A phenylalanine lies among charged side chains on one helix of the target, an aldolase from Alphaproteobacteria. Glutamates precede it, lysines and an arginine follow, and nearby valines add a little more nonpolar surface. The binder designed against this site was a nanobody of 118 residues.

Target sequence: MANMQDREKAFESKFALDEELKFKAEVRRNKLVGLWAAGLLGKADADAYAKEVVAADFEEAGHEDVVRKLRADFDAAGISQSDDDIRLKMLELLSEAVTQIQNG

Starting nanobody: QVKLEESGGGLVQAGGSLRLSCAASGSTSDIMTVGWFRQAPGKEREFVADIGWIVGRTYYADSVKGRFTIYRDNYKNTVYLQMNSLKPEDTAVYYCNAEGFTGGTRYWGQGTQVTVSS

Predicted complex (target, then binder):
């Protein structure tokens, strides 16, 4: 199985010439990550939480602000998720986000 | 539903500037991104610039970097495209495009003509 860095590199290569699709895929990935986390956190309004997660990613295409937010929220709720667990889920959901963008 | 209305197009000499506006109305809380595409006669529609609705991160096509700036005013539900150092090659109909949270829903404006004369 390719490691997380190999999977991220494949994503960047696939979309190097399509800047719009890359940008939209990353934004949609953060929405999907937020919905996943809202489910674990038991949020009554999952969409509102997902928007918080999208808002957390204000730096250049990095995802570490999102990881930091989710870790803080999971820790406060007593939910066991490591940084690497979160990063792996984010990569998984990036693939789904690409599919949604291409099919939409 | 989200509705998009473009304005600000027109005729300008090469080297000049224009500012396009895209006003969003309706279910604007569903918007994830707003951006601009353009289509010259006989060519395929091409990406120009995008901005995140919530966080304001931006992306530009290589052909416009350094000349065009996209920015937003969420109080007015409006995204702007400042186009500087315009070239005849920038002549096109410019379309506003938004992507929503719900599925792959996309919204398009009717377009605004930009014509750059030499």
């Amino acid at each position: 199985m390719a490691n997380m860095q190999d999977r991220e590199k494949a994503f960047e290569s696939k979309f190097a010439l399509d800047e719009e699709l890359k940008f939209k895929a990353e934004v949609r990935r953060n929405k999907l990550v937020g919905l996943w986390a809202a489910g674990l956190l038991g949020k009554a309004d999952a969409d509102a939480y997902a928007k918080e997660v999208v808002a957390a990613d204000f730096e250049e295409a990095g995802h570490e602000d999102v990881v930091r937010k989710l870790r803080a929220d999971f820790d406060a709720a007593g939910i066991s998720q490591s940084d690497d667990d979160i990063r792996l889920k984010m990569l998984e959901l990036l693939s789904e986000a690409v599919t949604q963008i291409q099919n939409g | 539903q989200v509705k998009l209305e473009e304005s600000g197009g027109g005729l300008v000499q090469a080297g000049g500037s224009l500012r396009l506006s895209c006003a969003a109305s309706g279910s604007t809380s569903d918007i994830m991104t707003v951006g601009w595409f353009r289509q010259a006669p006989g060519k395929e529609r091409e990406f120009v610039a995008d901005i995140g609705w919530i966080v304001g991160r931006t992306y530009y096509a290589d052909s416009v970097k350094g000349r065009f700036t996209i920015y937003r005013d969420n109080y007015k539900n409006t995204v702007y495209l400042q186009m500087n150092s315009l070239k005849p090659e920038d002549t096109a109909v410019y379309y506003c495009n938004a992507e929503g949270f719900t599925g792959g829903t996309r919204y398009w404006g009717q377009g605004t003509q930009v014509t750059v004369s030499s």

All structures and outcomes below were computed, with binding inferred from models of the complex and never measured. Residues are numbered sequentially along each chain, without an antibody numbering scheme. Every edit was to the nanobody, and each mutant was compared with the reference, the best design up to that point.

The first mutant carried Y59D, which exchanged an aromatic ring in CDR2 for a short acid. The starting design had no reliable placement on the target, so the old tyrosine had no known partners. The mutant ranked worse and was set aside. It too lacked a dependable pose, leaving no contacts to explain the decline.

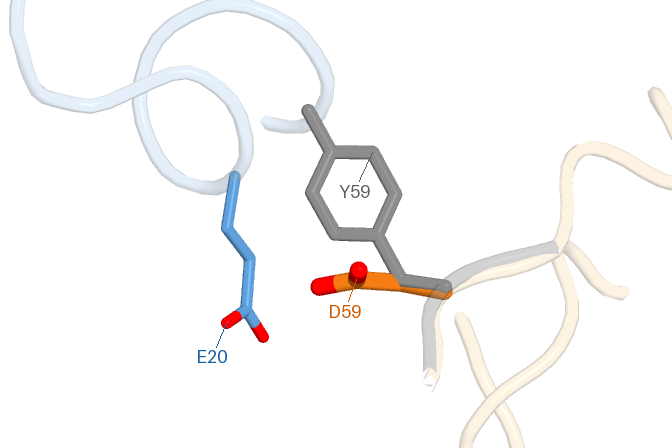
Y59D near target Glu20, with the old binder laid onto the new pose, the old side chain in gray, the new one in orange and the target in blue. Throughout, dashed lines are the polar contacts of just the one model drawn; the text goes by what most predictions agree on, which may be fewer bonds.

T58P placed a proline at the neighboring CDR2 position, where threonine likewise had no assignable contacts. The ranking was essentially unchanged, and the edit was not kept. Proline restricts the backbone, but the binding mode remained uncertain.

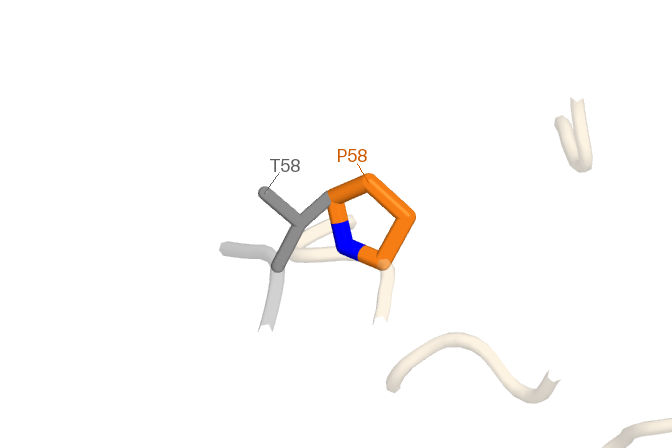
T58P in close-up, with no target residue near enough to be drawn.

In CDR3, G103S added a small polar side chain to a glycine whose surroundings were still undefined. This mutant ranked about level with the reference. The model did place the serine against target Gln100, but that contact brought no clear advantage, and the starting design stayed.

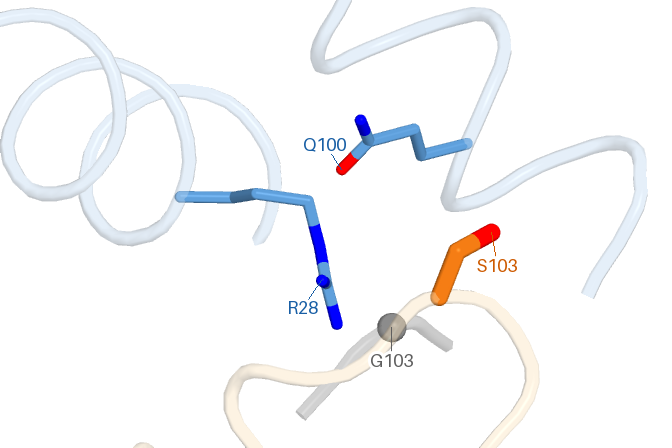
G103S with target Arg28 and Gln100.

The next mutant combined S29T in CDR1, D50N and I54L in CDR2, and G103M in CDR3. None of the original residues had established partners. Together the edits ranked worse. With no trustworthy pose before or after, the loss could not be traced to any of them.

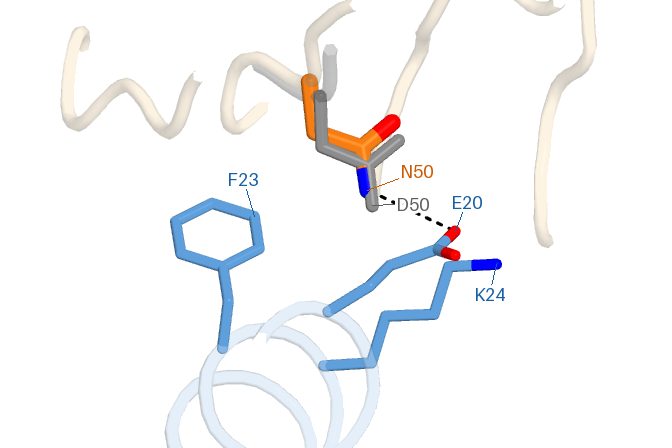
D50N with target Glu20, Phe23 and Lys24.

F101Y added a hydroxyl to a CDR3 phenylalanine, again one without defined contacts. It ranked better and became the reference. The complex now had a credible pose, in which the tyrosine lay against target Val27, Arg28 and Lys31 and its backbone formed a hydrogen bond to Arg28. Lysine and arginine have long nonpolar stems that, together with a valine, can make a good bed for a ring. Phenylalanine offers the same ring, however, so these contacts did not explain why the hydroxyl helped.

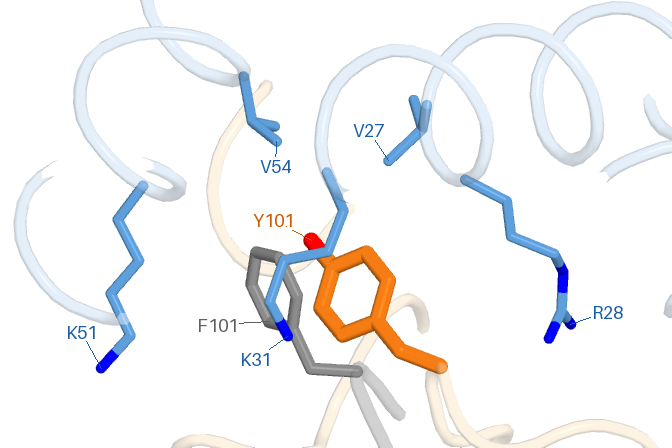
F101Y with target Val27, Arg28, Lys31, Lys51 and Val54.

G52Y, R57L, Y59L and Y101L were then made together. In the reference, binder Gly52 grazed target Phe23, Arg57 rested on it, and Tyr59 covered it along with Glu19 and Glu20, while Tyr101 held its place by Val27. The result ranked far worse, and the pose became unreliable. Crowding at position 52 or the removal of either ring could have been responsible.

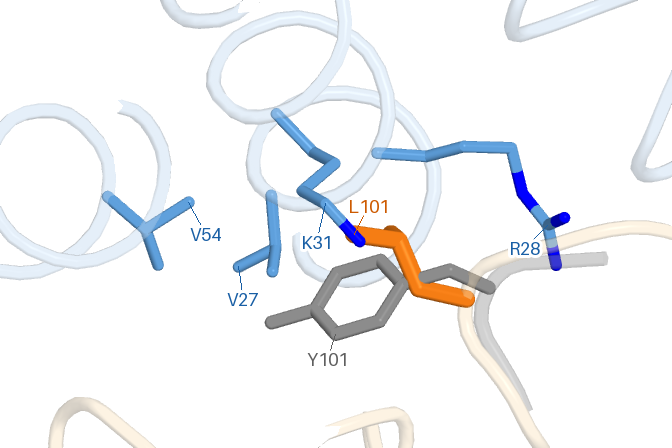
Y101L with target Val27, Arg28, Lys31 and Val54, the mutant laid onto the earlier design's pose.

M32W and I54W introduced tryptophans into CDR1 and CDR2. The methionine had lain along target Lys24, Val27 and Arg28, and the isoleucine against Lys51, Val54 and Ala55. This pair ranked worse, with no convincing placement. Both sites were already occupied by aliphatic side chains, and at least one may have lacked room for a rigid indole.

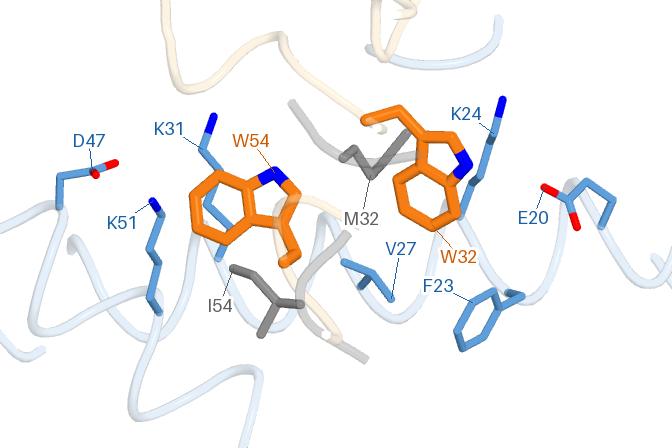
I54W and M32W with target Glu20, Phe23, Lys24, Val27, Lys31, Asp47 and Lys51.

G103P replaced a CDR3 glycine that only brushed target Arg28 and Gln100. The mutant ranked better and was adopted. Proline settled against Gln100, while binder Tyr101 gave up its packing with Arg28 but kept the backbone hydrogen bond. Serine had also reached Gln100 without benefit, though in an earlier background, so proline may have helped by stiffening the loop as well as by adding contact.

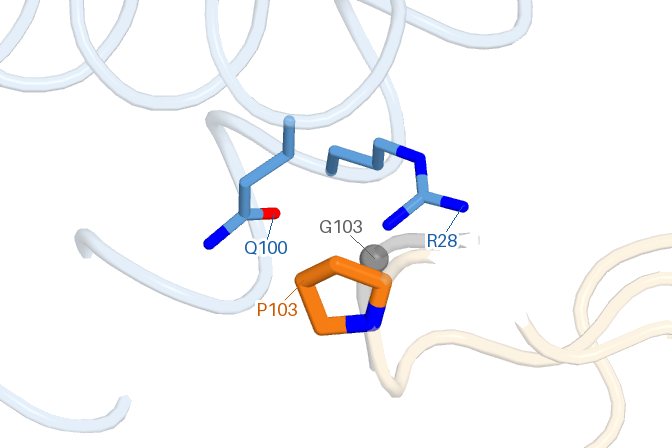
G103P with target Arg28 and Gln100.

Y101S removed the binder ring that lay on target Val27 and Lys31, at the residue whose backbone bonded to Arg28. On its own, this edit ranked far worse. No dependable pose remained. Serine has the same backbone groups as tyrosine and also carries a hydroxyl, which suggested that the bulk of the ring was what held this part of CDR3 in place.

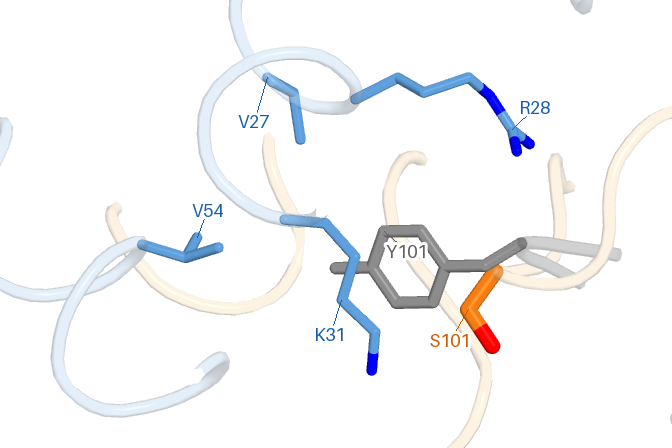
Y101S with target Val27, Arg28, Lys31 and Val54.

Another mutant joined S29H, Y59N, T102S and G104S. Binder Ser29, Thr102 and Gly104 made only glancing contact with target Lys51, Arg28 and Gly104, respectively, whereas binder Tyr59 spread over Glu19, Glu20 and Phe23. The combination ranked far worse and could not be placed reliably. Loss of the tyrosine was a plausible cause, consistent with the earlier aspartate and leucine at that position, but the other edits could not be excluded.

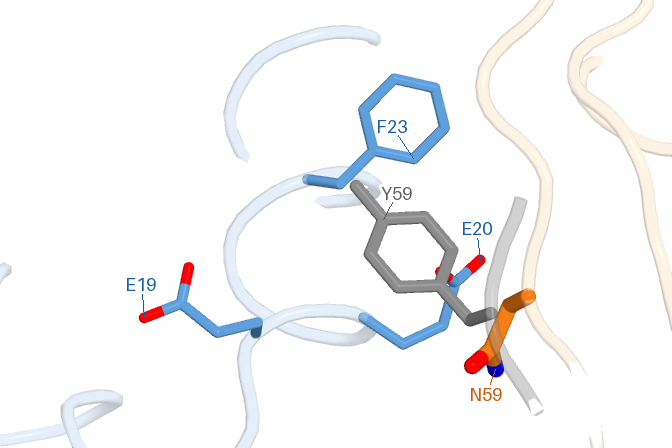
Y59N with target Glu19, Glu20 and Phe23.

D50E and Y101H were tested as a pair. Binder Asp50 formed a salt bridge with target Lys24 while pressing against the like-charged Glu20, and Tyr101 still contacted Val27, Arg28 and Lys31. The pair ranked far worse, leaving the binding mode unresolved. A longer acid might have increased repulsion from Glu20, and the smaller, more polar histidine ring might have suited Val27 poorly.

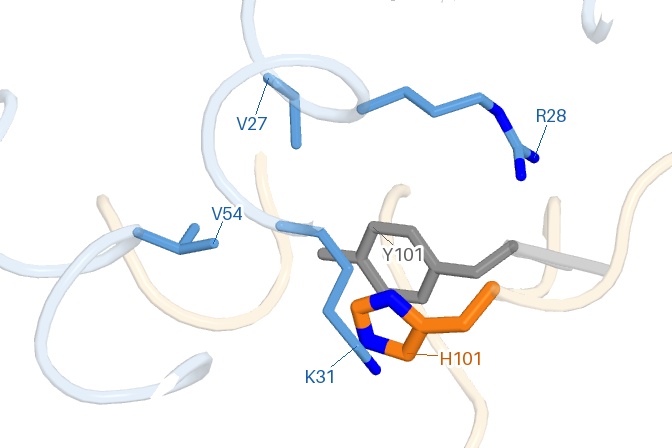
Y101H with target Val27, Arg28, Lys31 and Val54.

R57M was next combined with Y101F, a return to the original residue. Binder Arg57 had leaned on target Phe23 and donated a hydrogen bond to the backbone of target Glu59, and Tyr101 had the contacts just described. This mutant ranked far better and took over as the reference. Methionine kept the contact with Phe23 without the hydrogen bond. Phenylalanine lay against Val27, Arg28 and Lys31 with its backbone bond intact, while binder Thr33 loosened from Lys24. An uncharged, flexible side chain probably suited the exposed ring of Phe23, although the two edits were not separated. In this background, the hydroxyl at position 101 was evidently dispensable.

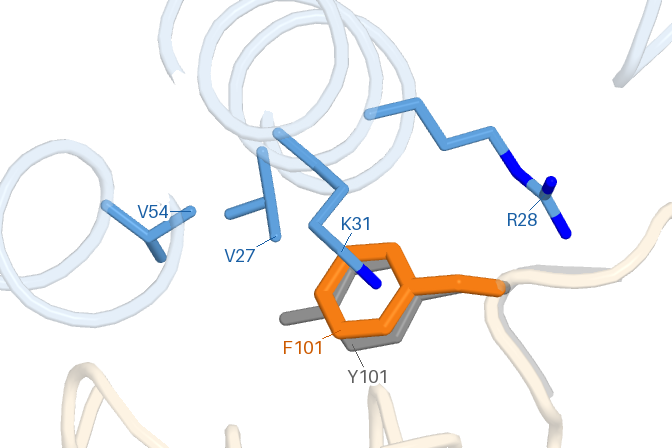
Y101F with target Val27, Arg28, Lys31 and Val54.

T33V, G56P, T58P and G100L touched all three CDRs. Binder Thr33 just reached target Lys24, Gly56 and Thr58 had no persistent partners, and the backbone of Gly100 bonded to target Arg28. The mutant ranked better, and all four edits were carried forward. Valine now fitted against Lys24, leucine preserved the backbone bond, and neither proline made steady contact. Elsewhere in the binder, Asp30 gained a salt bridge to target Lys31, Asp50 came against Glu20, and Met32 lost contact with Val27. Better packing on the lysine stem and stiffer loops were both reasonable explanations, but no edit could be singled out.

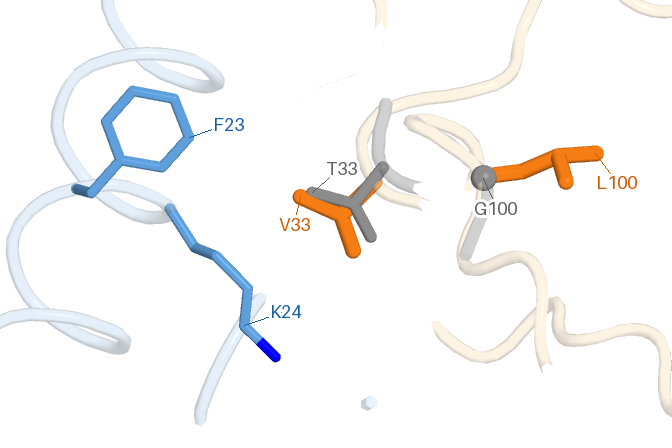
T33V and G100L with target Phe23 and Lys24.

D50N, V55L, E99R and G104N followed. Binder Asp50 sat against target Glu20, Val55 nestled among Phe23, Val54 and Phe58, Glu99 formed salt bridges with Lys24 and Arg28, and Gly104 skimmed the target's own Gly104. These edits ranked far worse, and the pose was no longer credible. The charge reversal at position 99 was the most obvious suspect, since it would put an arginine beside two positive residues, but leucine might also have overfilled the valine's niche.

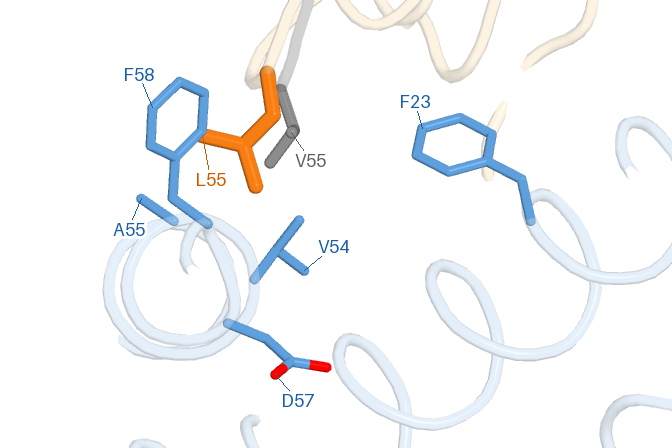
V55L with target Phe23, Val54, Ala55, Asp57 and Phe58, the mutant laid onto the earlier design's pose.

A further mutant contained S29D, L100F, F101I and R106Y. Binder Ser29 lay at the edge of target Lys51, Leu100 and Phe101 both bonded to Arg28 through their backbones, Phe101 also covered Val27, Arg28 and Lys31, and Arg106 stood near the like-charged Lys24. It ranked far worse, although it kept a defined pose. Aspartate paired with Lys51, isoleucine retained the partners of Phe101, and tyrosine found no steady contact. Binder Met32 and Val33 gained contacts with Val27 and Phe23, respectively, but the new Phe100 lost the hydrogen bond to Arg28. That loss, or a poorer fit of isoleucine in place of a flat ring, may have outweighed the gains.

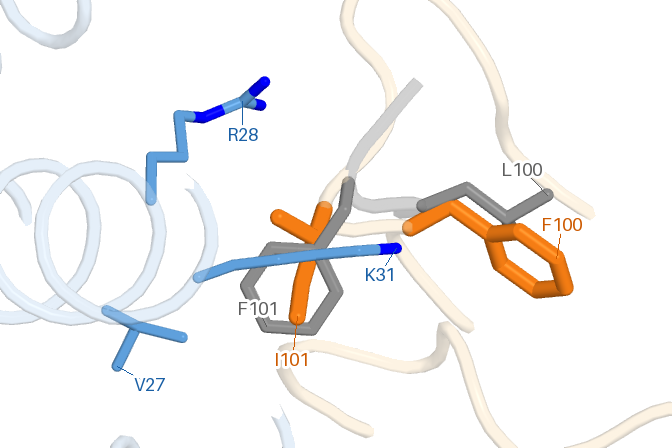
F101I and L100F with target Val27, Arg28 and Lys31.

S29D was also made alone, replacing the serine that lightly touched target Lys51. It ranked no differently to speak of and was not retained. The aspartate lay against Lys51 and formed a salt bridge, but exposed ion pairs often gain little over contact with water. The previous mutant's decline therefore probably arose from its CDR3 edits.

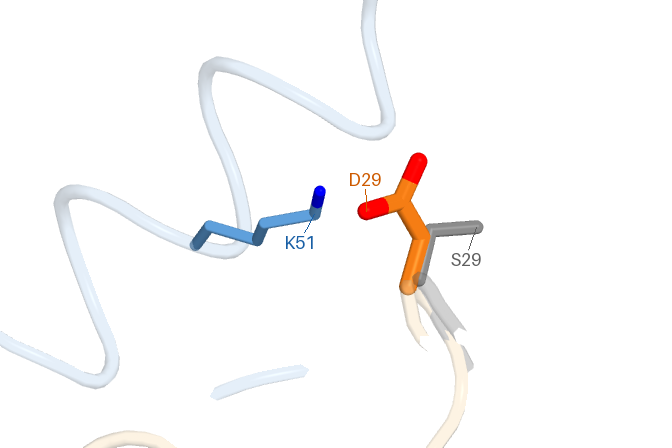
S29D with target Lys51.

S29D appeared again with M32W, G52V and P103W. Binder Ser29 and Gly52 had marginal contacts with target Lys51 and Phe23, Met32 lay along Lys24 and Arg28, and Pro103 rested on Gln100. The mutant ranked far worse and had no reliable pose. Because S29D alone was neutral, the added bulk at one or more of the other positions was the likelier cause.

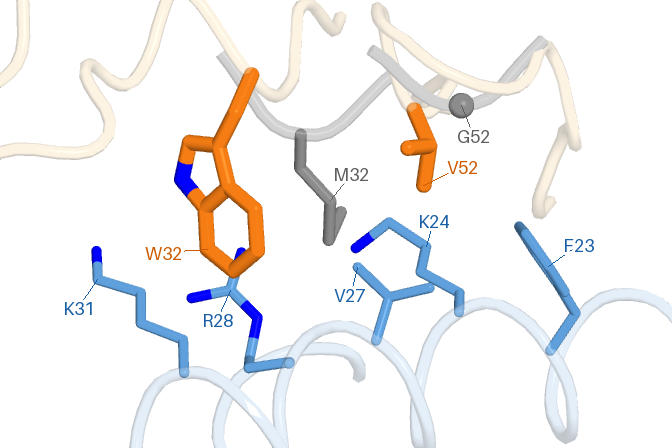
M32W and G52V with target Phe23, Lys24, Val27, Arg28 and Lys31.

The best design overall was thus the reference carrying T33V, G56P, R57M, T58P, G100L and G103P, with position 101 restored to phenylalanine. It ranked far better than the start, and its interface was predicted with confidence.

Final nanobody: QVKLEESGGGLVQAGGSLRLSCAASGSTSDIMVVGWFRQAPGKEREFVADIGWIVPMPYYADSVKGRFTIYRDNYKNTVYLQMNSLKPEDTAVYYCNAELFTPGTRYWGQGTQVTVSS

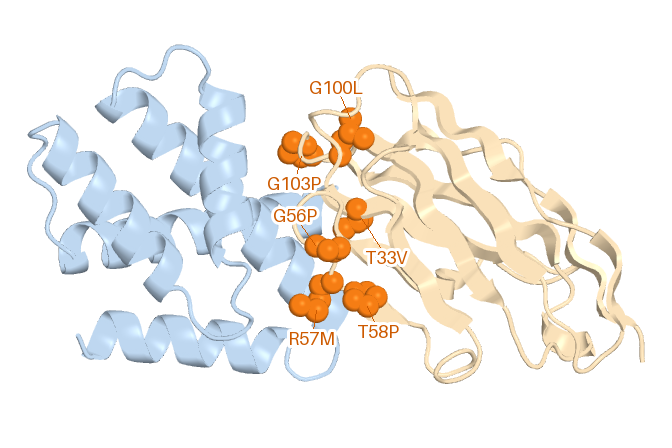
The final complex, with the target in pale blue, the binder in pale orange and the side chains that differ from the start as orange spheres.

For this target, the predictions favored nonpolar packing along the helix that bears Phe23, flanked by complementary charges. Binder position 101 was best served by phenylalanine or tyrosine lying across target Val27, Arg28 and Lys31, with the backbones of binder residues 100 and 101 bonded to Arg28. Around target Phe23, the preferred arrangement had binder Val55, Met57 and the aromatic Tyr59, with Ile54 reaching target Val54 and Ala55. Binder Met32 and Val33 covered the stem of target Lys24, and proline at 103 suited the contact with Gln100. Acids at binder positions 99 and 30 met the target's positive charges, Glu99 pairing with Lys24 and Arg28 and Asp30 with Lys31.

The predictions most clearly disfavored losing the ring at binder position 101 to serine or at position 59 to aspartate. Tryptophan at 32, 54 or 103, larger residues at 52 and a positive charge at 99 also appeared in poorer mutants, though only alongside other edits. An extra salt bridge to target Lys51 offered no predicted gain, and the like-charge pairings of binder Asp50 with target Glu20 and binder Arg106 with target Lys24 remained even in the best design.